# Fitting a minibinder to an archaeal response regulator

The starting design is an 89-residue minibinder that lays a β-sheet and a helix against its target, a response regulator from Archaea. All structures and binding outcomes here come from computational prediction, not from measurement.

Target sequence: MSGSRRNRKKLIMVVDDEPEILFIVKSVLSKHGYTVVESRSGEECLKELEHLLPDMILLDIAMPGIDGWEVCRKIKEKERTKKIPVSMLSIFSDKTHIERSLHYAGADHHMKKPIEFSELLHTVDSMLSN

Starting binder: MKKLLFEKTTVFILKDPEGNTLYLVVDKEDYEEDGVPKVHIKNTLIDEDGNELIPPTEFTYQNGIISEEAKAGRAAFLEQVKDKSTLGQ

Backbone model:
Amino acid sequence: MSGSRRNRKKLIMVVDDEPEILFIVKSVLSKHGYTVVESRSGEECLKELEHLLPDMILLDIAMPGIDGWEVCRKIKEKERTKKIPVSMLSIFSDKTHIERSLHYAGADHHMKKPIEFSELLHTVDSMLSN
Amino acid sequence: MKKLLFEKTTVFILKDPEGNTLYLVVDKEDYEEDGVPKVHIKNTLIDEDGNELIPPTEFTYQNGIISEEAKAGRAAFLEQVKDKSTLGQ
Repeated sequence: MSGSRRNRKKLIMVVDDEPEILFIVKSVLSKHGYTVVESRSGEECLKELEHLLPDMILLDIAMPGIDGWEVCRKIKEKERTKKIPVSMLSIFSDKTHIERSLHYAGADHHMKKPIEFSELLHTVDSMLSN
Repeated sequence: MKKLLFEKTTVFILKDPEGNTLYLVVDKEDYEEDGVPKVHIKNTLIDEDGNELIPPTEFTYQNGIISEEAKAGRAAFLEQVKDKSTLGQ
């Protein structure tokens, strides 16, 4: 019976270099029944993925060091992680930056800032329903 | 001596139970005090008219750490944000 998968909490990795943003997003997602693992950099995210497969990733683009587009591209290059749904978080909502997220980086979704929490929760629920 | 290094504002959008828009505003100030790097955070919940709906919270990170009192205040602030919004349903 595959019902045990439906009974576990979904695990969301949230990647952002600002700890207060991580705390707020984690607080909201946790209230809504998700388990959250935080990463404070693209490098930390990629290291964690060697040992942990979240059910999805929320990935900030503008980070020091390796940016979110490059992180996503690396996730999608590897057989082990390429199927993990990734939503990019960006202040950039023009066509060029959306195309970079979806086509260069291979992200599954591109969400604009400022983050509306109802949209965030809807996106997470939708992406995890597959 | 305090030396301002960088400022950033991050905004989250919420709805109250009646569908009105609320803003959770995170004001970040990176600074150096007597040679020590610090980050000040102010969190504010406001409506479309700019009215503060709950008391704001402020605290300072040093080396990525805040006090236990600040952690509790921050958590209490977010519970009030949820209570004012559809996030508390």

The binder's first strand pairs with the target backbone at I115 and F117, while its F12 rests among hydrophobic target side chains. Binder N43, Y61 and R74 surround target E20, and the binder's helix and following loop run past target F23, S27, V28 and H32. Each round makes replacements in the template, the best design so far, and is judged against it.

## The helix and the surrounding contacts

Round 1. What does P55D+K82Y do? Binder P55, in a loop, has no lasting target contact; K82, on the helix, hydrogen-bonds to target S27 and lies against K31.

Result: Predicted binding is stronger, and this becomes the template. Y82 keeps those contacts and adds hydrogen bonds to the target backbone at S27 and V28. D55 stays out of contact, so the tyrosine is the likelier cause, perhaps also by removing a positive charge beside target K31.

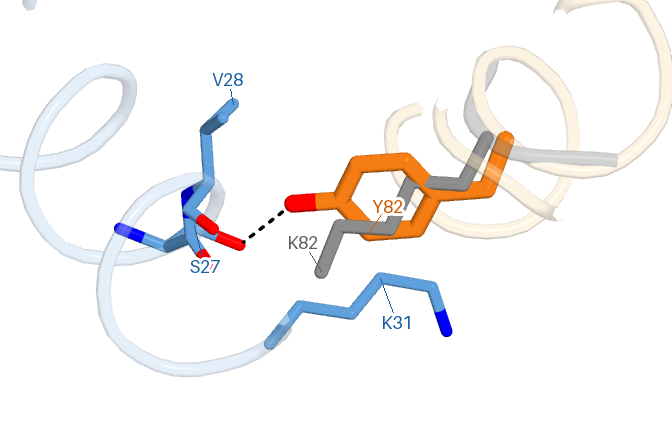
K82Y beside target S27, V28 and K31, with the old side chain gray, the new one orange and the target blue. In every panel, a dashed line is a polar contact in that particular model; the description keeps to bonds found in a majority of the models.

Round 2. How does I13V+Y61R fare? Binder I13 makes the strand pairing and touches target P114 and E116; Y61 touches target P19 and hydrogen-bonds to E20.

Result: Predicted binding is unchanged, so the template stays. V13 preserves the pairing, which uses backbone atoms. R61 forms a salt bridge with target E18 while binder K8 loses its own, possibly an even trade.

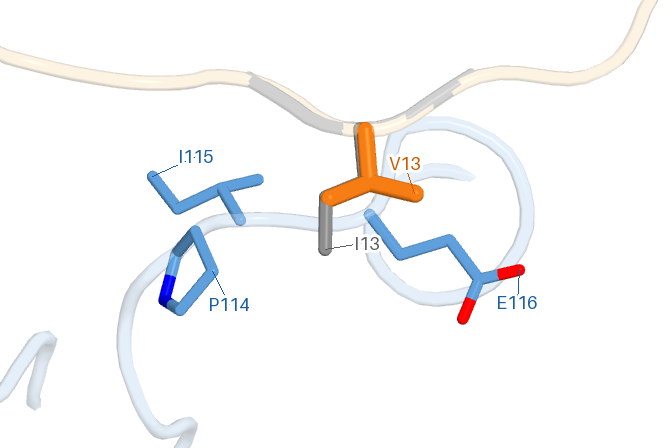
I13V with target P114, I115 and E116.

Round 3. What about K28D+L87Y? Binder K28, on the second strand, grazes target E18; L87, in the loop after the helix, nestles against target V28, H32 and F117.

Result: The pair is predicted to destabilize the complex. D28 puts negative charge near target E18, and Y87 leaves target V28 for S118 and L121. Either could be responsible.

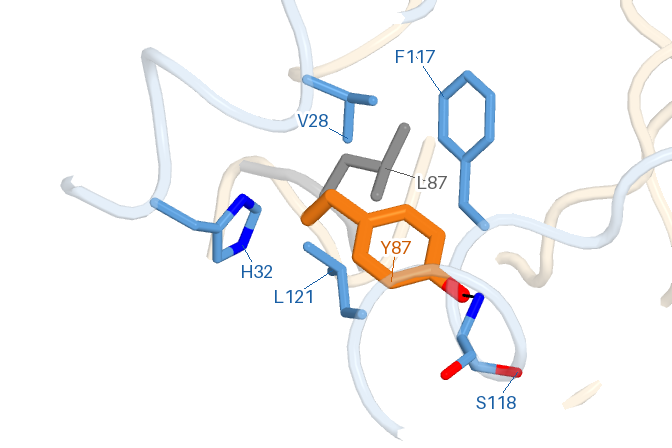
L87Y with target V28, H32, F117, S118 and L121.

Round 4. What happens with R74Y+L78W on the helix? Both original residues touch target F23, and R74 forms a salt bridge with target E20.

Result: The pair is predicted to be harmless, without displacing the template. Y74 hydrogen-bonds to the backbone of target E20, and W78 reaches target I24, S27, V28 and F117. The added packing may offset the lost salt bridge and binder N43's lost hydrogen bond.

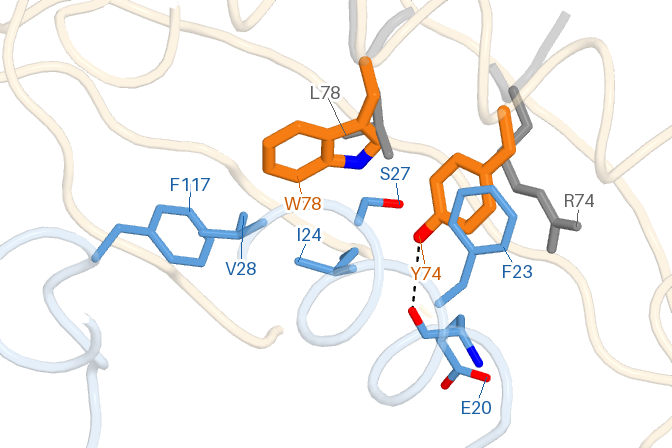
R74Y+L78W with target E20, F23, I24, S27, V28 and F117.

## The sheet face and the terminal loop

Round 5. Does V26I+Y61W change anything? Binder V26 touches target I21, and Y61 meets target P19 and E20.

Result: The modelled interface holds level. I26 shifts to target E20 and I24. W61 stays on target P19 without the hydrogen bond to E20, suggesting that bond is dispensable.

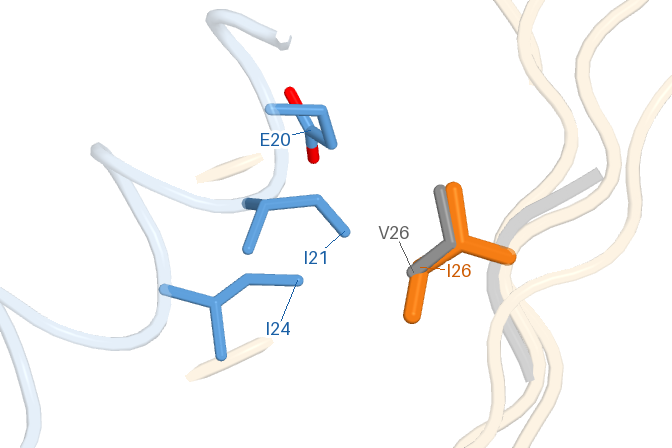
V26I with target E20, I21 and I24.

Round 6. And I13V+R74N? Binder I13 pairs with the target strand, while R74 bridges to target E20 and touches F23.

Result: Predicted binding stays about the same. V13 again keeps the pairing. N74 hydrogen-bonds to target E20 and still touches F23, so a neutral polar group apparently suffices.

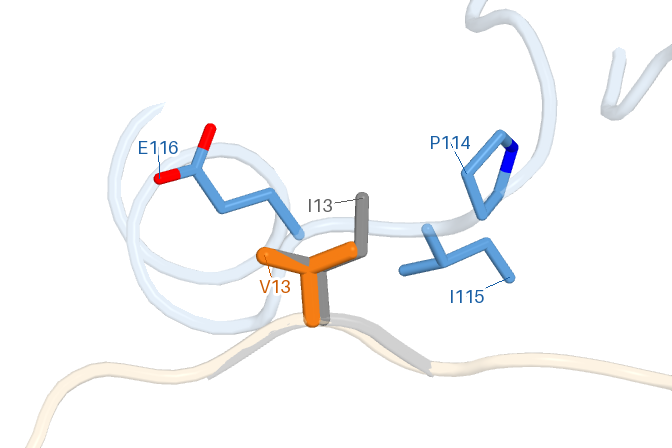
I13V beside target P114, I115 and E116.

Round 7. What comes of L14I+K28H? Binder L14 only brushes target F117, as K28 does target E18.

Result: The pair is predicted to be neutral. I14 settles against target F117, and H28 hydrogen-bonds to target E18 and touches I21. Extra contacts evidently need not bring a gain.

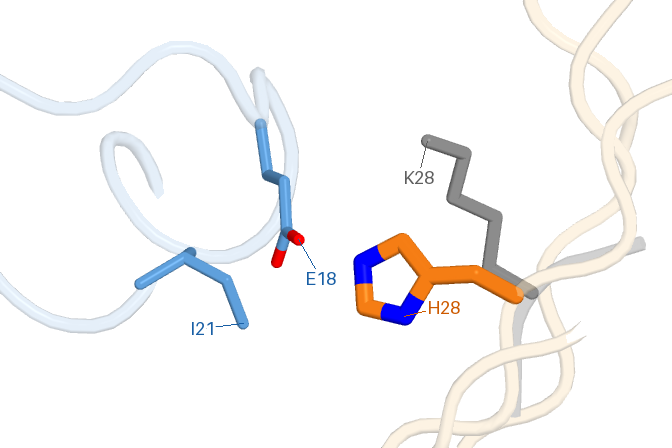
K28H with target E18 and I21.

Round 8. How does V26I+L87Y compare? Binder V26 sits on target I21, and L87 on target V28, H32 and F117.

Result: Predicted binding is weaker. I26 behaves as in round 5, where it was tolerated, which points toward Y87. The ring again abandons target V28, and a hydrogen bond to the backbone of target S118 seems not to compensate.

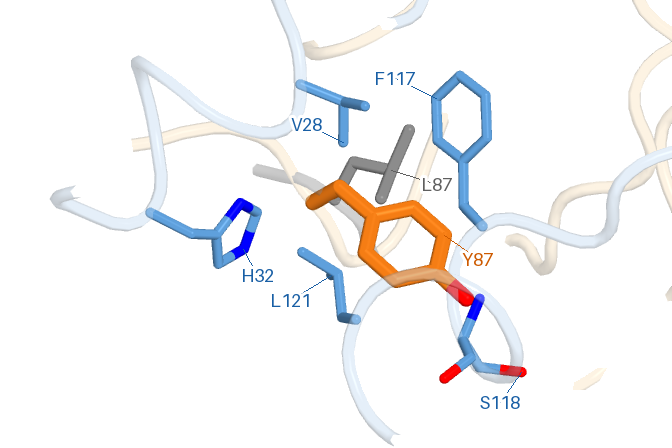
L87Y among target V28, H32, F117, S118 and L121.

Round 9. What does I41T+L87E bring? Binder I41, on the third strand, touches target E20; L87 covers target V28, H32 and F117.

Result: The modelled interface deteriorates. T41 keeps its contact, but E87 loses target V28. A carboxylate probably suits this largely nonpolar patch poorly.

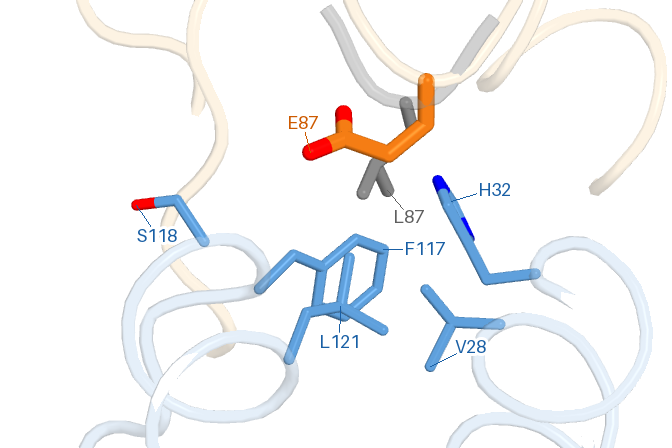
L87E with target V28, H32, F117, S118 and L121.

Round 10. What follows from L24V+N43H? Binder L24 lies against target I24, and N43 hydrogen-bonds to target E20.

Result: Predicted binding barely moves. The shorter V24 almost loses target I24, while H43 keeps the hydrogen bond and adds packing on target E20, perhaps balancing the loss.

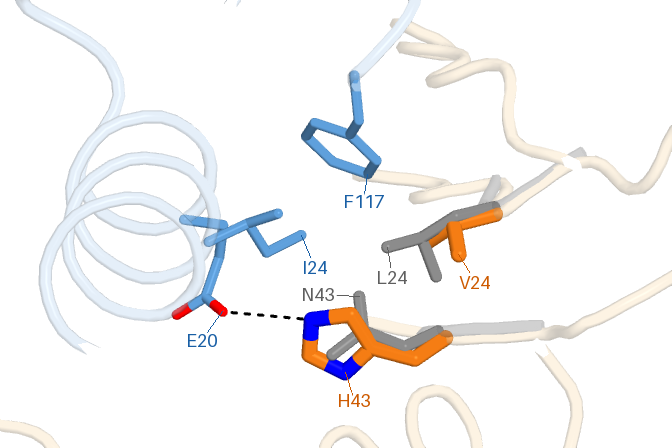
L24V+N43H with target E20, I24 and F117.

Round 11. How about L14M+F59K? Binder L14 skims target F117, and F59, on the fourth strand, leans on target E20.

Result: The replacements are predicted to be harmless. M14 reaches target F117. K59 lies along target E20 without forming a salt bridge, and binder R74 loses its own, so the extra charge seems to buy nothing.

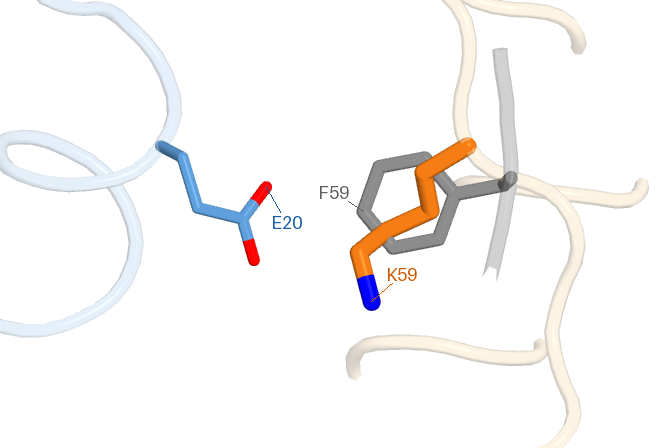
F59K beside target E20.

## The first strand and its partners

Round 12. What is the effect of F12M+L87A? Binder F12 sits among target I21, I24, V25, I115 and F117; L87 meets target V28, H32 and F117.

Result: Predicted binding is much weaker. M12 loses target V25 and I115, and A87 hardly reaches the target. Thinning both hydrophobic contacts together probably explains the large drop.

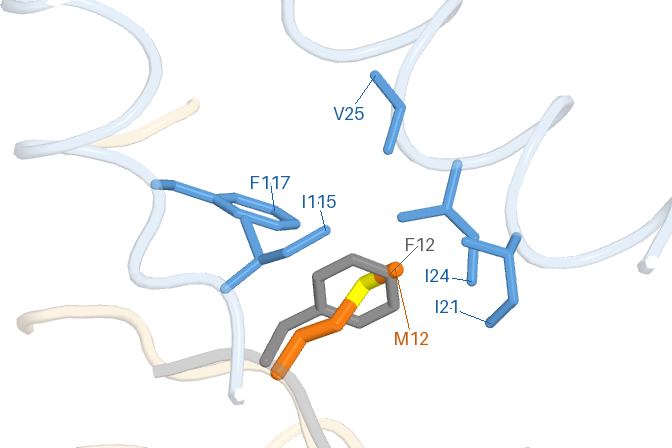
F12M with target I21, I24, V25, I115 and F117.

Round 13. Where does V11W+F12L lead? Binder V11 touches target P114, next to F12 in its hydrophobic pocket.

Result: Predicted binding is essentially unchanged. W11 makes only glancing contact, and L12 retains target I24, I115 and F117 while losing I21 and V25. An aromatic ring is apparently not essential at position 12.

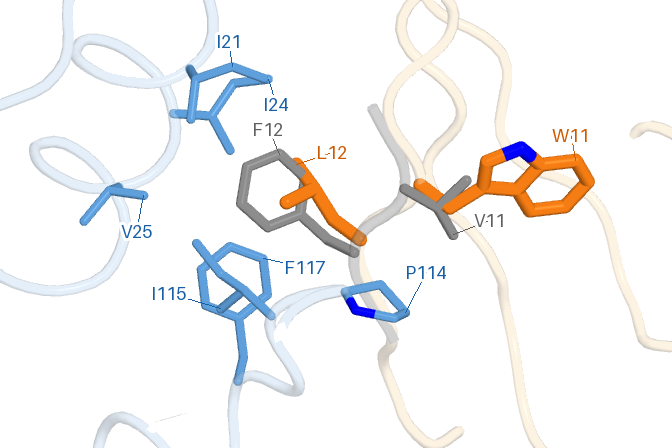
V11W+F12L with target I21, I24, V25, P114, I115 and F117.

Round 14. What of F12I+L87E? Both original binder residues touch target F117, with F12 also filling the pocket and L87 covering target V28 and H32.

Result: The pair is predicted to impair binding severely. I12 touches the same residues as L12 did, and E87 again loses target V28. The drop exceeds round 9's, so isoleucine's shape may add a cost that its contacts do not reveal.

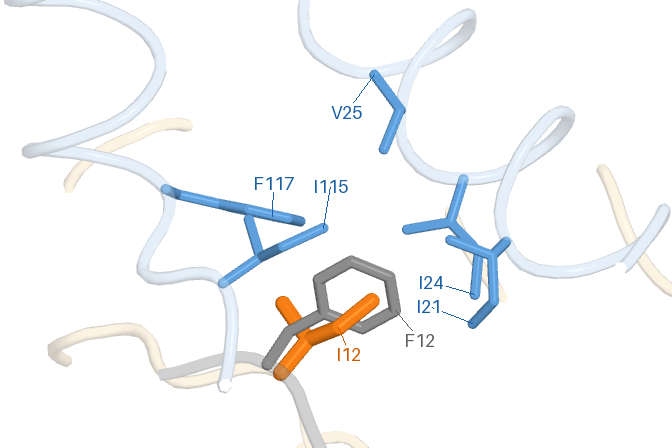
F12I with target I21, I24, V25, I115 and F117.

Round 15. How does F12A+F59V turn out? Binder F12 occupies the pocket, and F59 rests on target E20.

Result: The modelled interface deteriorates sharply. A12 keeps only target F117, V59 scarcely meets target E20, and neighboring first-strand contacts rearrange. An underfilled pocket is the likeliest reason.

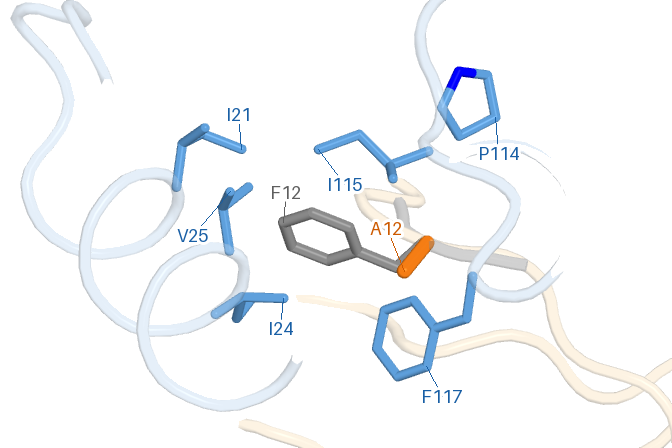
F12A with target I21, I24, V25, P114, I115 and F117.

Round 16. What does V11P+I66F do? Binder V11 touches target P114; I66, in a loop, has no persistent target contact.

Result: The pair is predicted to stabilize the complex and becomes the template. P11 stays on target P114, F66 lands on target P19, and binder G64 gains a backbone hydrogen bond to target R40, while Y61 loses its bond to E20. Ring-on-proline packing or a stiffer strand could each contribute.

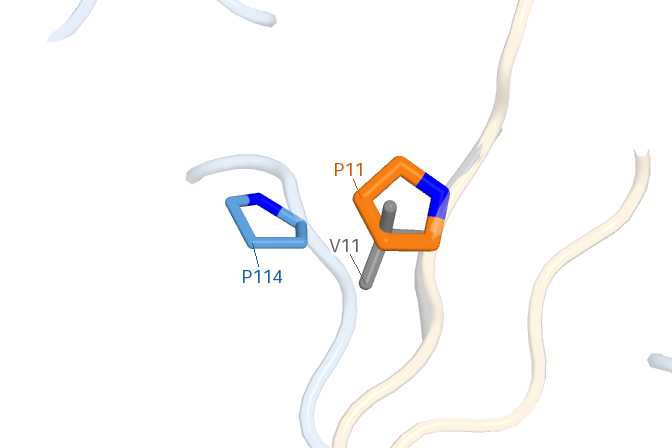
V11P beside target P114.

## Along the target's first helix

Round 17. What happens with L24Y+Y61K? Binder L24 touches target I24, and Y61 touches target P19.

Result: The pair is predicted to be very harmful. Y24 extends to target F117, K61 leaves target P19, and binder F12, V26 and N43 lose contacts. Tyrosine may crowd the core, though the earlier tolerated replacements at 61 both kept P19, so that loss may matter too.

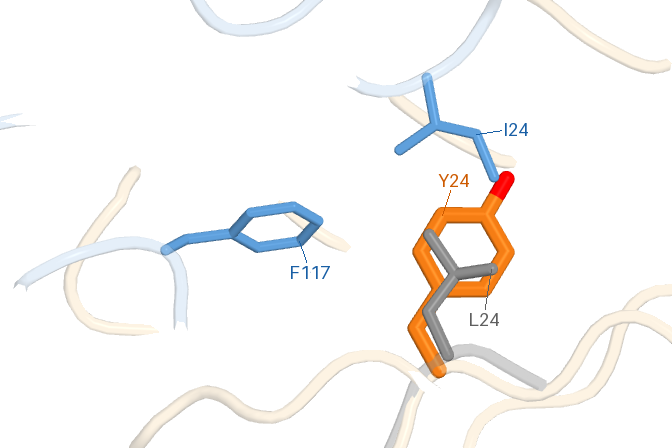
L24Y with target I24 and F117.

Round 18. How does T10W+L78N fare? Binder T10 touches target I21, and L78 lies on target F23 and I24.

Result: Predicted binding is weaker. W10 spreads onto target E18, whose salt bridge passes from binder K8 to K28. N78 trades hydrophobic packing for a hydrogen bond to target S27, plausibly a poor exchange, though W10 may share the cost.

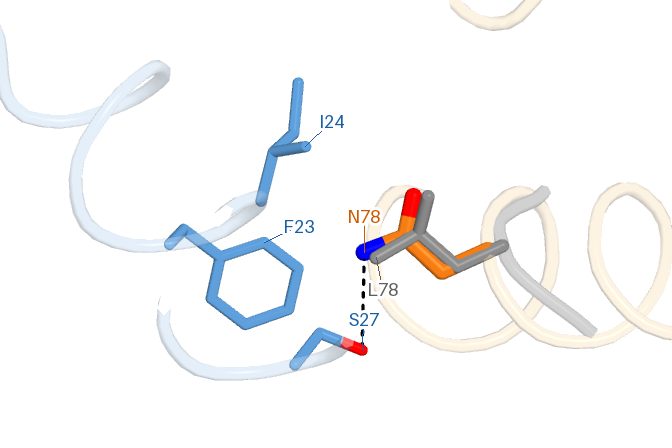
L78N with target F23, I24 and S27.

Round 19. What about K8E+L78M? Binder K8 forms a salt bridge with target E18, and L78 covers target F23 and I24.

Result: Predicted binding is about the same. M78 preserves the packing and adds target S27. E8 brings like charge near target E18, but binder K28 takes over the salt bridge, which may cushion the change.

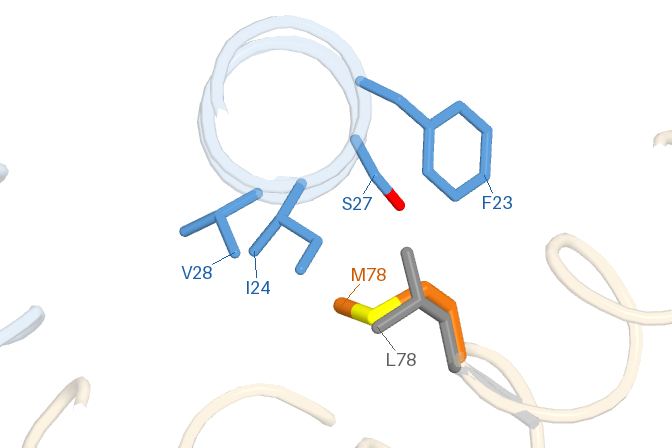
L78M with target F23, I24, S27 and V28.

## What this target wants

The best design is the round 16 template, carrying V11P+P55D+I66F+K82Y. Its modelled interface is confident, and its predicted binding is much stronger than the starting design's.

Final binder: MKKLLFEKTTPFILKDPEGNTLYLVVDKEDYEEDGVPKVHIKNTLIDEDGNELIDPTEFTYQNGIFSEEAKAGRAAFLEQVYDKSTLGQ

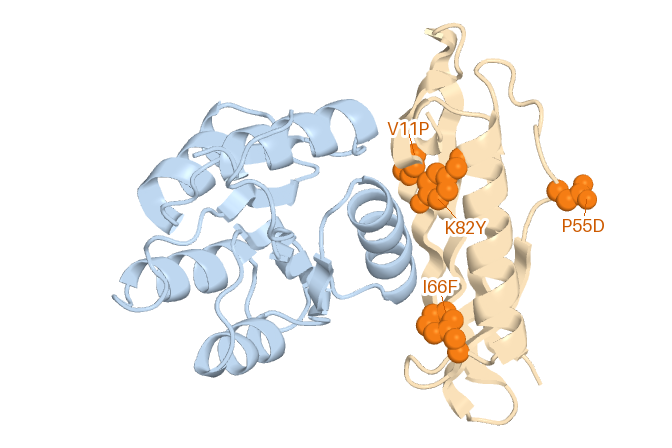
The final complex, with the target pale blue, the binder pale orange and side chains that differ from the start as orange spheres.

The predictions favor backbone pairing at binder position 13 beside a hydrophobic core: phenylalanine, or perhaps leucine, at 12, a sizeable nonpolar residue at 78, and leucine at 87 to cover target V28. They also favor tyrosine at 82 near target S27 and K31, and proline at 11 with phenylalanine at 66 against the target's prolines. Since replacements came in pairs, individual credit remains an inference.

The polar contacts around target E18 and E20 appear more forgiving. The predictions argue against alanine at 12 and against tyrosine, glutamate or alanine at 87, and more tentatively against methionine or isoleucine at 12, a bulky ring at 24 and a small polar residue at 78.